Substitutions in an antibody Fv against a Tumebacillus DUF2922 protein

The target, a DUF2922 domain-containing protein from Tumebacillus, was represented by this sequence: MQRNLELNFMTNLKKKAKLIIPEPKPNLTVTEIHNVMDLVIQKGIFGFPQGLAVEKLSARIVESNVVKIEL

The starting antibody Fv had these heavy and light variable domains: VH: EVQLVQSGAEVKKPGSSVKVSCKASGGTFSDYSTSWVRQAPGQGLEWMGVIIPIFGVANYAQKFQGRVTITADESTSTAYMELSSLRSEDTAVYYCARYRLGTDSAPSWGQGTLVTVSS VL: NFMLTQPHSVSESPGKTVTISCTRSSGNVGNYFRQWYQQRPGSAPTTVIYEGSKRPSGVPDRFSGSIDSSSNSASLTISGLKTEDEADYYCQSSDFSDKGQVFGGGTKLTVL

Structure prediction before any mutation:
């Protein structure tokens, strides 16, 4: 099973930008996620091709697994 | 106020690696990022990369991609920058800088670490 | 990729005002994150302006940051110059193509 934390932002150019964190540590709190997203916005520590992040849109865990189907 | 203390000067041979540490004294681990910036003798500042320690996520300047690794240790409030395959042009003072949330949230800088690469 | 261009050096007398420019080669300078750093000889840099125009505590109000849209430049202005202001000054902006940051080449300020 693969787990990714996806952080989504709106940019100053009115585009969407995504930061993907593979295999995030377990038991992350909403406060910790907000703090990192706030660092990205307030300090501009990540530049995106879409522009500077200015607004938090969403955060989600995306899990994937593969089920083999015997033929 | 948070003080950043870096490891001591190092002399290295070409082709080797160096690992510089940056320890925060005072403050907490959870609300900041740490950037690494270098300055060759008589030259300007050059950004190398950043880490967000709570997630262990790092981003590197393209020039250093593949040679630099930035890590953090929460238990000691210490960030590390490792640069491999050293060349003479990697001779520089290496600085850490901390960005954190708060009312007075300007970045703080460590004192710098001189790394000399010579044969 | 883009560049931040600063004058190599500037000089001015004590008590006067100096402006150091930081010109972005592409993209609107007002749309990007901007910081200014002071570095005295033999010392680590310190922040004098962050987020375009804000001063950290302990930085005197004679330091100010501004934008000039007509020249696509950010500027650091230092009024009431003192001899301790003699230093190198660097601007910084985000680099969207590398998800990183770019520094200007630096400006040596000499106070006569």
């Amino acid at each position: 099973m693969q787990r990714n934390l996806e952080l989504n932002f709106m940019t100053n150019l009115k585009k969407k930008a995504k930061l993907i964190i593979p295999e995030p540590k377990p038991n992350l709190t909403v406060t910790e996620i907000h703090n990192v997203m706030d660092l990205v916005i307030q300090k501009g520590i990540f530049g995106f091709p879409q522009g500077l992040a200015v607004e938090k849109l969403s955060a989600r865990i995306v899990e994937s697994n593969v089920v083999k189907i015997e033929l | 106020e948070v003080q950043l203390v870096q490891s001591g000067a190092e002399v290295k041979k070409p082709g080797s690696s160096v690992k510089v540490s940056c320890k925060a004294s005072g403050g907490t681990f959870s609300d900041y990022s740490t950037s690494w910036v270098r300055q060759a003798p008589g030259q300007g500042l050059e950004w190398m990369g950043v880490i967000i320690p709570i997630f262990g996520v790092a981003n590197y300047a393209q020039k250093f991609q593949g040679r630099v690794t930035i890590t953090a240790d929460e238990s000691t409030s210490t960030a590390y920058m490792e640069l491999s395959s050293l060349r003479s042009e990697d001779t520089a003072v290496y600085y850490c800088a901390r960005y954190r949330l708060g009312t007075d949230s300007a970045p703080s800088w460590g004192q710098g670490t001189l790394v000399t690469v010579s044969s | 990729n883009f560049m931040l261009t600063q004058p190599h050096s500037v000089s001015e007398s004590p008590g006067k005002t100096v402006t150091i420019s930081c010109t972005r080669s592409s993209g609107n300078v007002g749309n990007y994150f901007r910081q200014w750093y002071q570095q005295r000889p033999g010392s680590a840099p310190t922040t004098v302006i962050y987020e375009g125009s804000k001063r950290p505590s302990g930085v005197p109000d004679r330091f100010s940051g501004s934008i000039d849209s007509s020249s696509n430049s950010a500027s650091l202005t230092i009024s009431g110059l003192k001899t301790e202001d003699e230093a190198d000054y660097y601007c910084q902006s985000s680099d969207f193509s590398d998800k990183g940051q770019v520094f200007g080449g630096g400006t040596k300020l000499t106070v006569l």

The site comprised a target helix running through Glu32 to Lys43, neighboring nonpolar residues such as Leu5, Ile21 and Leu28, and the loop from Gly44 to Leu52. Below, antibody residues carry the prefix H: (heavy) or L: (light), target residues carry none, and numbering is sequential along each chain. At the start, CDR-H2 covered the nonpolar surface around Ile21, Val36 and Phe46, CDR-H3 lay along the helix, and the light chain reached Asn12, Lys43 and Gly44. All structures and changes in binding described here were computed from modelled complexes, not measured.

Each design was compared with its parent, the best sequence up to that point. The first, H:Ser33→Ala, was computed to be favorable and became the parent. Both serine and alanine at this CDR-H1 position only grazed Leu39 and Ile45, although H:Val57 gained packing against Phe46. Removing a hydroxyl beside nonpolar side chains may have lowered the cost of excluding water, but the direct contacts gave no clear explanation.

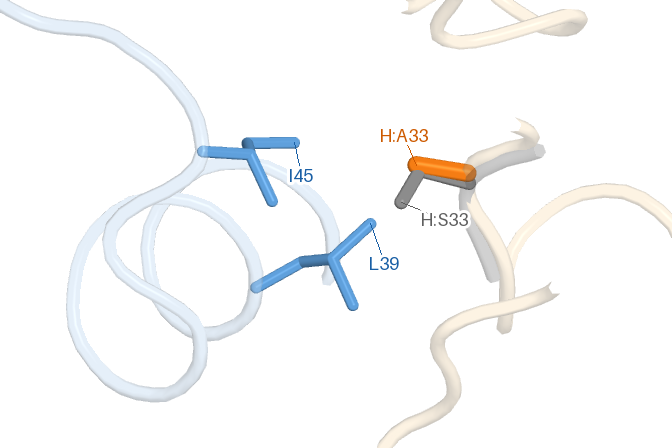
H:Ser33→Ala beside target Leu39 and Ile45, with the old side chain in gray, the new one in orange and target residues in blue. The close-ups each come from a single predicted structure, whose polar contacts are dashed; the description keeps to bonds found in a majority of the models.

For H:Asn59→Val + H:Leu101→Tyr + L:Ser97→Gln, predicted affinity was lower, and the parent was kept. In CDR-H3, H:Leu101 had rested on Asn35, Asp38, Leu39 and Gln42, whereas tyrosine retained only Asn35 and Leu39. H:Val59 met Phe46 as the asparagine had, and neither residue at L:97 engaged the target consistently. Hydrogen bonding to Lys43 also shifted, and L:Tyr32 left Leu52. A rigid ring may follow the helix less well than leucine, though no substitution was isolated.

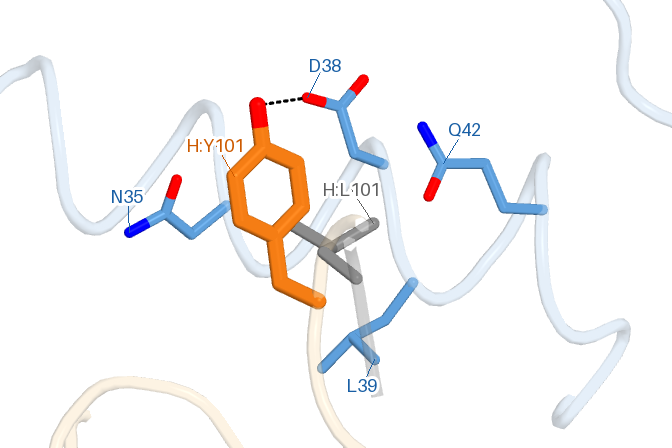
H:Leu101→Tyr with target Asn35, Asp38, Leu39 and Gln42.

With H:Asp31→Thr, predicted affinity was much higher, and the substitution was carried forward. The CDR-H1 aspartate had made only marginal contact with Asn35 and Leu39, while threonine packed against both and against Val36. Elsewhere, the H:Gly102 backbone gained a hydrogen bond to Gln42, and H:Ile54 lost contact with Lys25. This partly nonpolar helix face probably suited a small, neutral side chain with a methyl group better than a carboxylate, which is costly to bury.

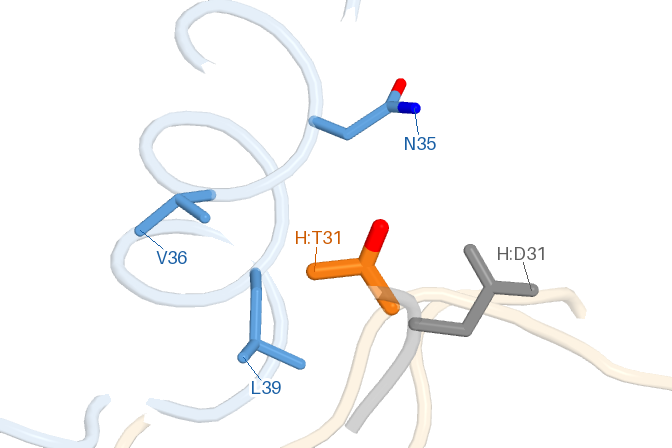
H:Asp31→Thr with target Asn35, Val36 and Leu39.

L:Phe96→Glu was computed to be unfavorable and was not adopted. The CDR-L3 phenylalanine had lain against Phe48 and Pro49, which glutamate scarcely reached. Aromatic rings pack well on other rings, including proline, and that loss apparently outweighed a new contact between L:Asn31 and Leu13.

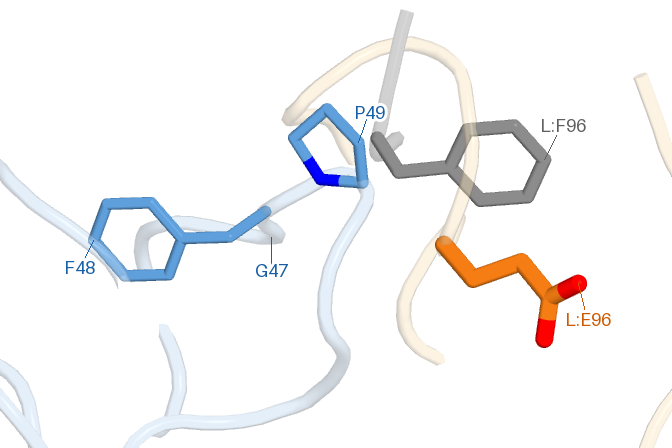
L:Phe96→Glu with target Gly47, Phe48 and Pro49.

L:Gly100→Trp, also in CDR-L3, gave a much lower predicted affinity and was discarded. Glycine had sat at the fringe of Ile45 and Gly47, and tryptophan packed against Phe46. The added contact did not account for the result. A bulky residue may have crowded the antibody loop or disfavored a backbone shape accessible to glycine.

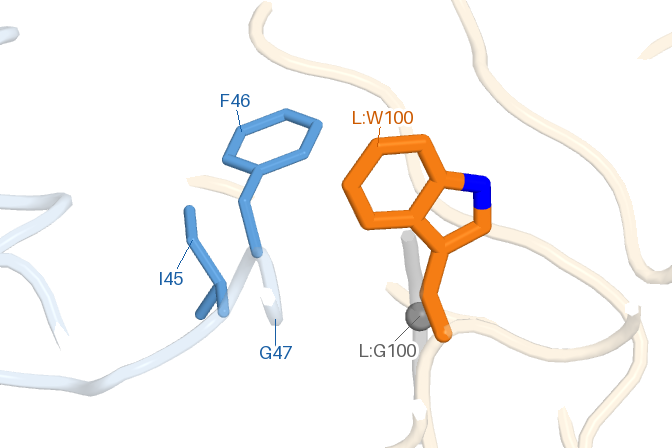
L:Gly100→Trp with target Ile45, Phe46 and Gly47.

The combination H:Phe55→Tyr + H:Leu101→Gln + L:Phe96→Leu was computed to be strongly unfavorable, leaving the parent in place. In CDR-H2, H:Phe55 had occupied a patch formed by Leu5, Ile21, Leu28, Ile33 and Val36, and tyrosine kept all but Ile33. H:Gln101 formed a hydrogen bond to Asn35 but gave up Leu39 and Gln42, while L:Leu96 only brushed Phe48 and Pro49. Reduced packing and the placement of polar groups near nonpolar surfaces could both have contributed.

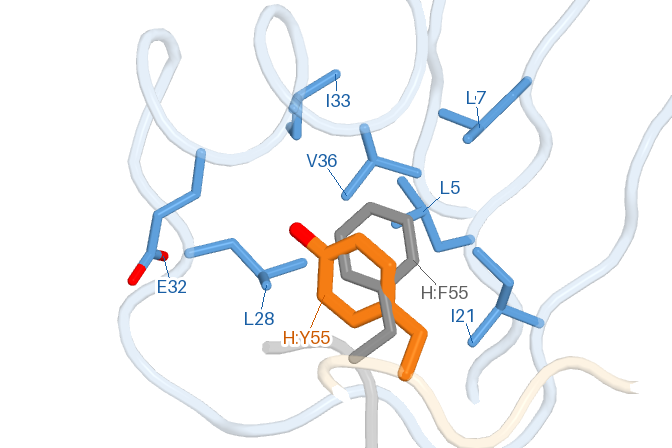
H:Phe55→Tyr among target Leu5, Ile21, Leu28, Ile33 and Val36.

H:Thr31→Ile + H:Ile52→Tyr + H:Ser105→Asp had a much lower predicted affinity and was set aside. In the parent, H:Thr31 sat on the helix, H:Ile52 bridged Val36 and Phe46, and H:Ser105 hydrogen-bonded to Lys43. The variant could not be placed reliably on the target, so its contacts were unknown. Crowding by the larger residues at H:31 and H:52 was one possible cause.

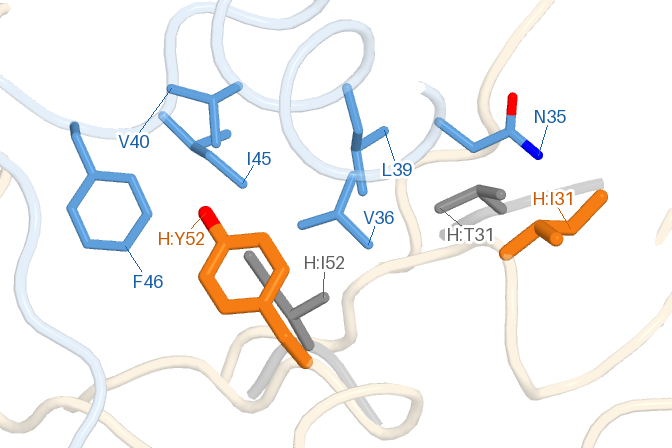
H:Ile52→Tyr and H:Thr31→Ile with target Asn35, Val36, Leu39, Val40, Ile45 and Phe46.

H:Phe55→Leu left predicted affinity about the same, and the parent was retained. Leucine stayed on Ile21 and Val36 but no longer reached Leu5, Leu28 or Ile33. A smaller hydrophobic side chain therefore seemed sufficient here, with the ring's wider reach adding little net benefit.

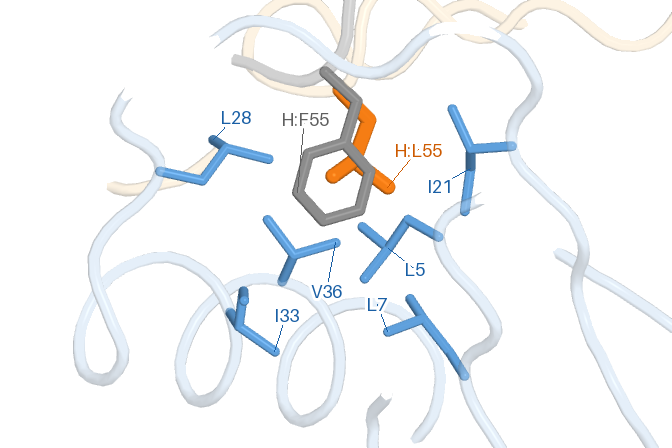
H:Phe55→Leu with target Leu5, Leu7, Ile21, Leu28, Ile33 and Val36.

For H:Phe55→Leu + H:Leu101→Ala + L:Phe96→Ser, the computed effect was unfavorable, and the parent again stood. H:Leu55 contacted Ile21 and Val36 as before. H:Ala101 held only Leu39, L:Ser96 made glancing contact with Gly47, Phe48 and Pro49, and H:Thr31 lost Leu39. Since H:Phe55→Leu alone had been neutral, the cost probably involved the shortened side chains at H:101, L:96 or both.

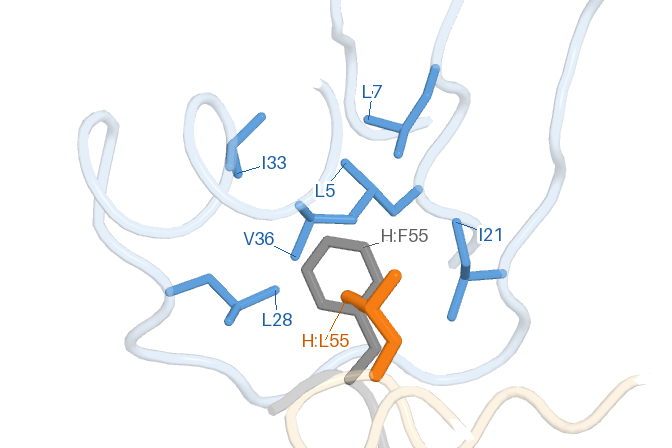
H:Phe55→Leu in the combined design, near target Leu5, Ile21, Leu28, Ile33 and Val36.

L:Gly100→Ile was computed to be strongly unfavorable and was dropped. Glycine's slight contact with Ile45 and Gly47 gave way to no persistent contact, and H:Val50 lost its packing on Phe46. Together with the tryptophan result, this suggested that CDR-L3 depended on glycine's small size or backbone freedom.

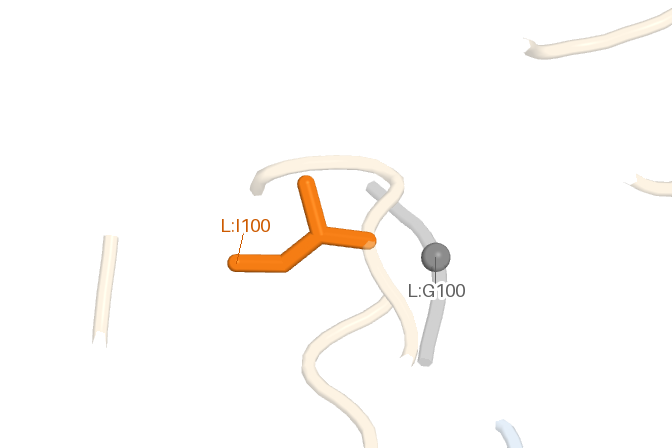
L:Gly100→Ile with the parent overlaid on the new pose and no target residue near enough to be drawn.

After L:Asn31→Asp, predicted affinity was essentially unchanged, so the parent remained. This CDR-L1 position lost its packing against Asn12 but kept its backbone hydrogen bond to that residue. Such a bond does not require a particular side chain, which may explain why the added charge was tolerated.

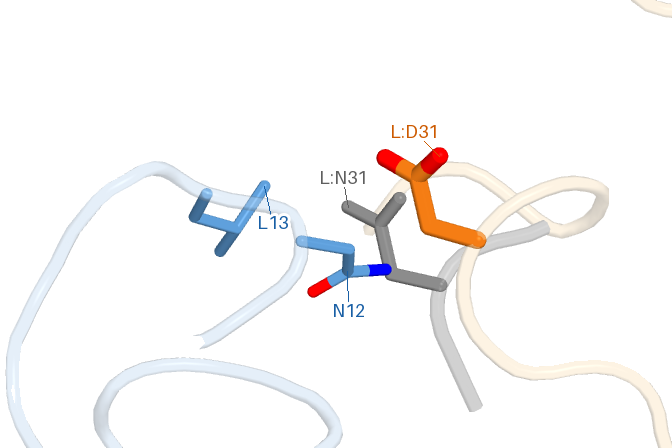
L:Asn31→Asp beside target Asn12 and Leu13.

H:Phe55→Leu + L:Ser94→Ala + L:Phe96→Glu had a higher predicted affinity, and all three substitutions passed into the parent. H:Leu55 retained Ile21 and Val36, and L:Glu96 retained Pro49 but not Phe48. In CDR-L3, L:Ser94 had hydrogen-bonded to the Gly44 backbone, whereas alanine merely skirted Gly47 and Leu52. Packing was gained by H:Ile54 on Leu28, L:Asn31 on Leu13 and L:Tyr32 on Gly47, and lost by H:Val50 on Phe46, H:Val57 on Ile21 and H:Leu101 on Gln42.

On their own, H:Phe55→Leu had been neutral and L:Phe96→Glu unfavorable in the predictions. L:Ser94→Ala was never examined alone, so its effect could not be separated from a joint resettling of the interface.

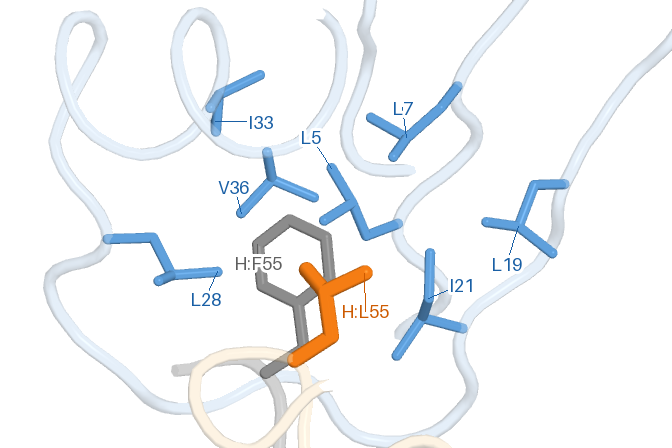
H:Phe55→Leu with target Leu5, Leu7, Leu19, Ile21, Leu28, Ile33 and Val36.

Against this parent, H:Leu55→Trp + H:Ala106→Arg + L:Glu51→Asp was computed to be strongly unfavorable and was not kept. Tryptophan added Leu7 and Leu19 to leucine's contacts. In CDR-H3, H:Arg106 lost alanine's faint contact with Lys43, while either acid at L:51 in CDR-L2 hardly met Gln42. L:Lys99 gained Leu19 but lost both its packing and its main-chain hydrogen bond with Gly47. The larger side chains may have shifted the antibody on the target loop, though the individual effects were unresolved.

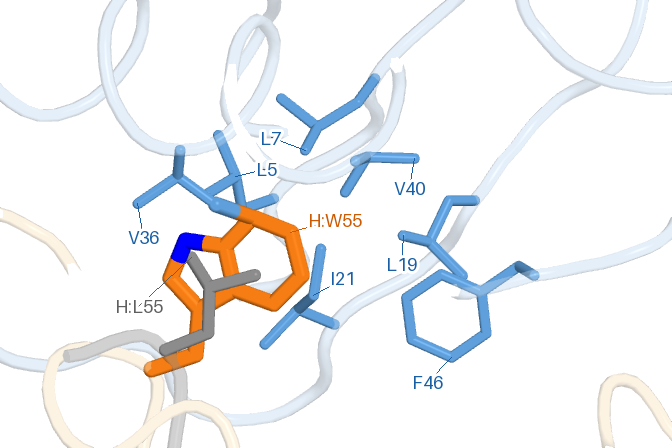
H:Leu55→Trp with target Leu5, Leu7, Leu19, Ile21, Val36, Val40 and Phe46.

With H:Thr31→Asn + H:Leu101→Ala + L:Tyr32→Lys, predicted affinity was much lower, and the parent was unchanged. In CDR-L1, L:Tyr32 had packed against Gly47, Gly51 and Leu52 and hydrogen-bonded to the backbone of Phe48, Pro49 and Gly51. Lysine made no lasting contact. On the helix, H:Asn31 lost Val36 and Leu39, and H:Ala101 lost Asn35. Hydrogen bonds from L:Asn31 to Asn12 and from L:Arg34 to Lys43 also disappeared, so the penalty plausibly arose at both helix and loops.

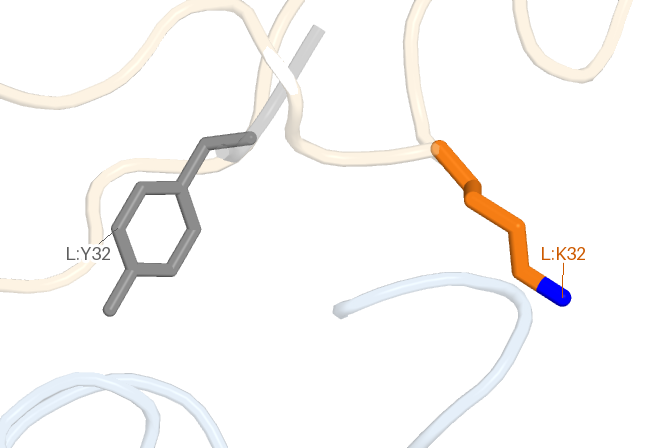
L:Tyr32→Lys with the parent superimposed on the new pose and no target residue close enough to appear.

H:Ile54→Met was computed to be roughly neutral and was not carried forward. The CDR-H2 isoleucine had touched Leu28 and Glu32, and methionine kept only Glu32. The Leu28 contact thus appeared to contribute little.

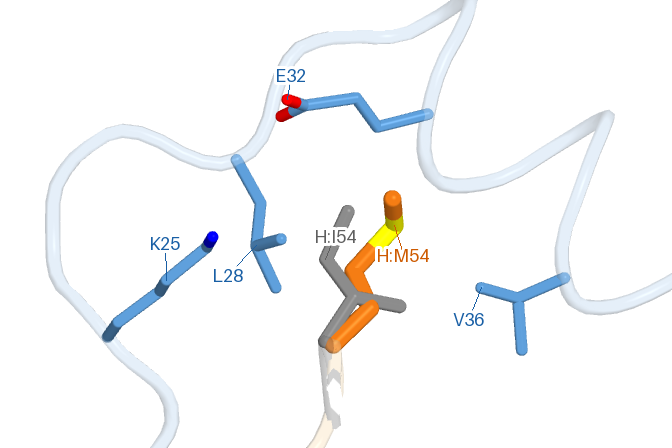
H:Ile54→Met with target Lys25, Leu28, Glu32 and Val36.

L:Tyr32→Leu lowered predicted affinity and did not replace the parent. Leucine still met Leu52 but lost the packing on Gly47 and Gly51 and, lacking a hydroxyl, the hydrogen bonds to the loop backbone. L:Asn31 also left Asn12 and Leu13, and new contacts elsewhere with Lys43 and Ile45 evidently did not compensate. Consistent with the lysine design, this position seemed to need tyrosine's pairing of a ring with a hydrogen-bonding group.

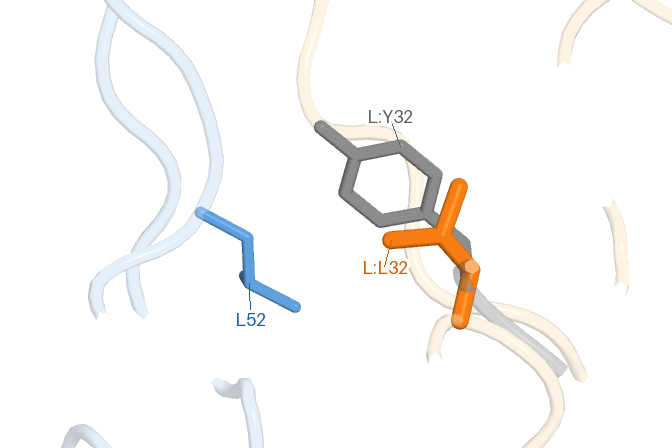
L:Tyr32→Leu beside target Leu52, with the parent overlaid on the new pose.

The best design overall was H:Asp31→Thr + H:Ser33→Ala + H:Phe55→Leu + L:Ser94→Ala + L:Phe96→Glu. Its predicted affinity was much higher than that of the starting antibody, and its interface was modelled with confidence.

Its sequences were: VH: EVQLVQSGAEVKKPGSSVKVSCKASGGTFSTYATSWVRQAPGQGLEWMGVIIPILGVANYAQKFQGRVTITADESTSTAYMELSSLRSEDTAVYYCARYRLGTDSAPSWGQGTLVTVSS VL: NFMLTQPHSVSESPGKTVTISCTRSSGNVGNYFRQWYQQRPGSAPTTVIYEGSKRPSGVPDRFSGSIDSSSNSASLTISGLKTEDEADYYCQSADESDKGQVFGGGTKLTVL

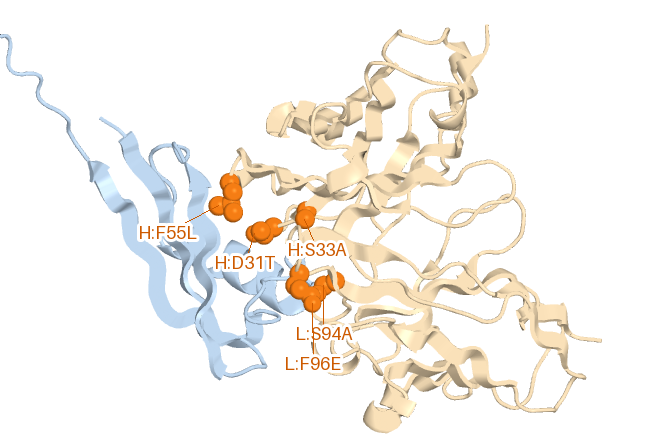
The whole final complex, with the target in pale blue, the antibody in pale orange and side chains that differ from the start as orange spheres.

On the target helix, the predictions favored compact, uncharged side chains: above all threonine at H:31, against Asn35, Val36 and Leu39, with alanine at H:33. Leucine at H:101 covered the same helix, and every design replacing it fared worse, though always with other substitutions present. The nonpolar surface of Ile21, Val36 and Phe46 was served by isoleucine at H:52 and either leucine or phenylalanine at H:55. At the Gly44 to Leu52 loop, the predictions favored tyrosine at L:32 and glycine at L:100, whose neighbors L:Lys99 and L:Gln101 hydrogen-bonded to the target backbone. Glutamate at L:96 was favored only alongside L:Ala94 and H:Leu55, and phenylalanine was otherwise preferred. H:54 and L:31 tolerated the similarly sized replacements tried.

The predictions argued most directly against aspartate at H:31, bulk at L:100 and loss of the tyrosine at L:32. With less certainty, because the evidence came from combined substitutions, they also disfavored larger residues at H:31, tyrosine at H:52 or H:101, and tyrosine or tryptophan at H:55.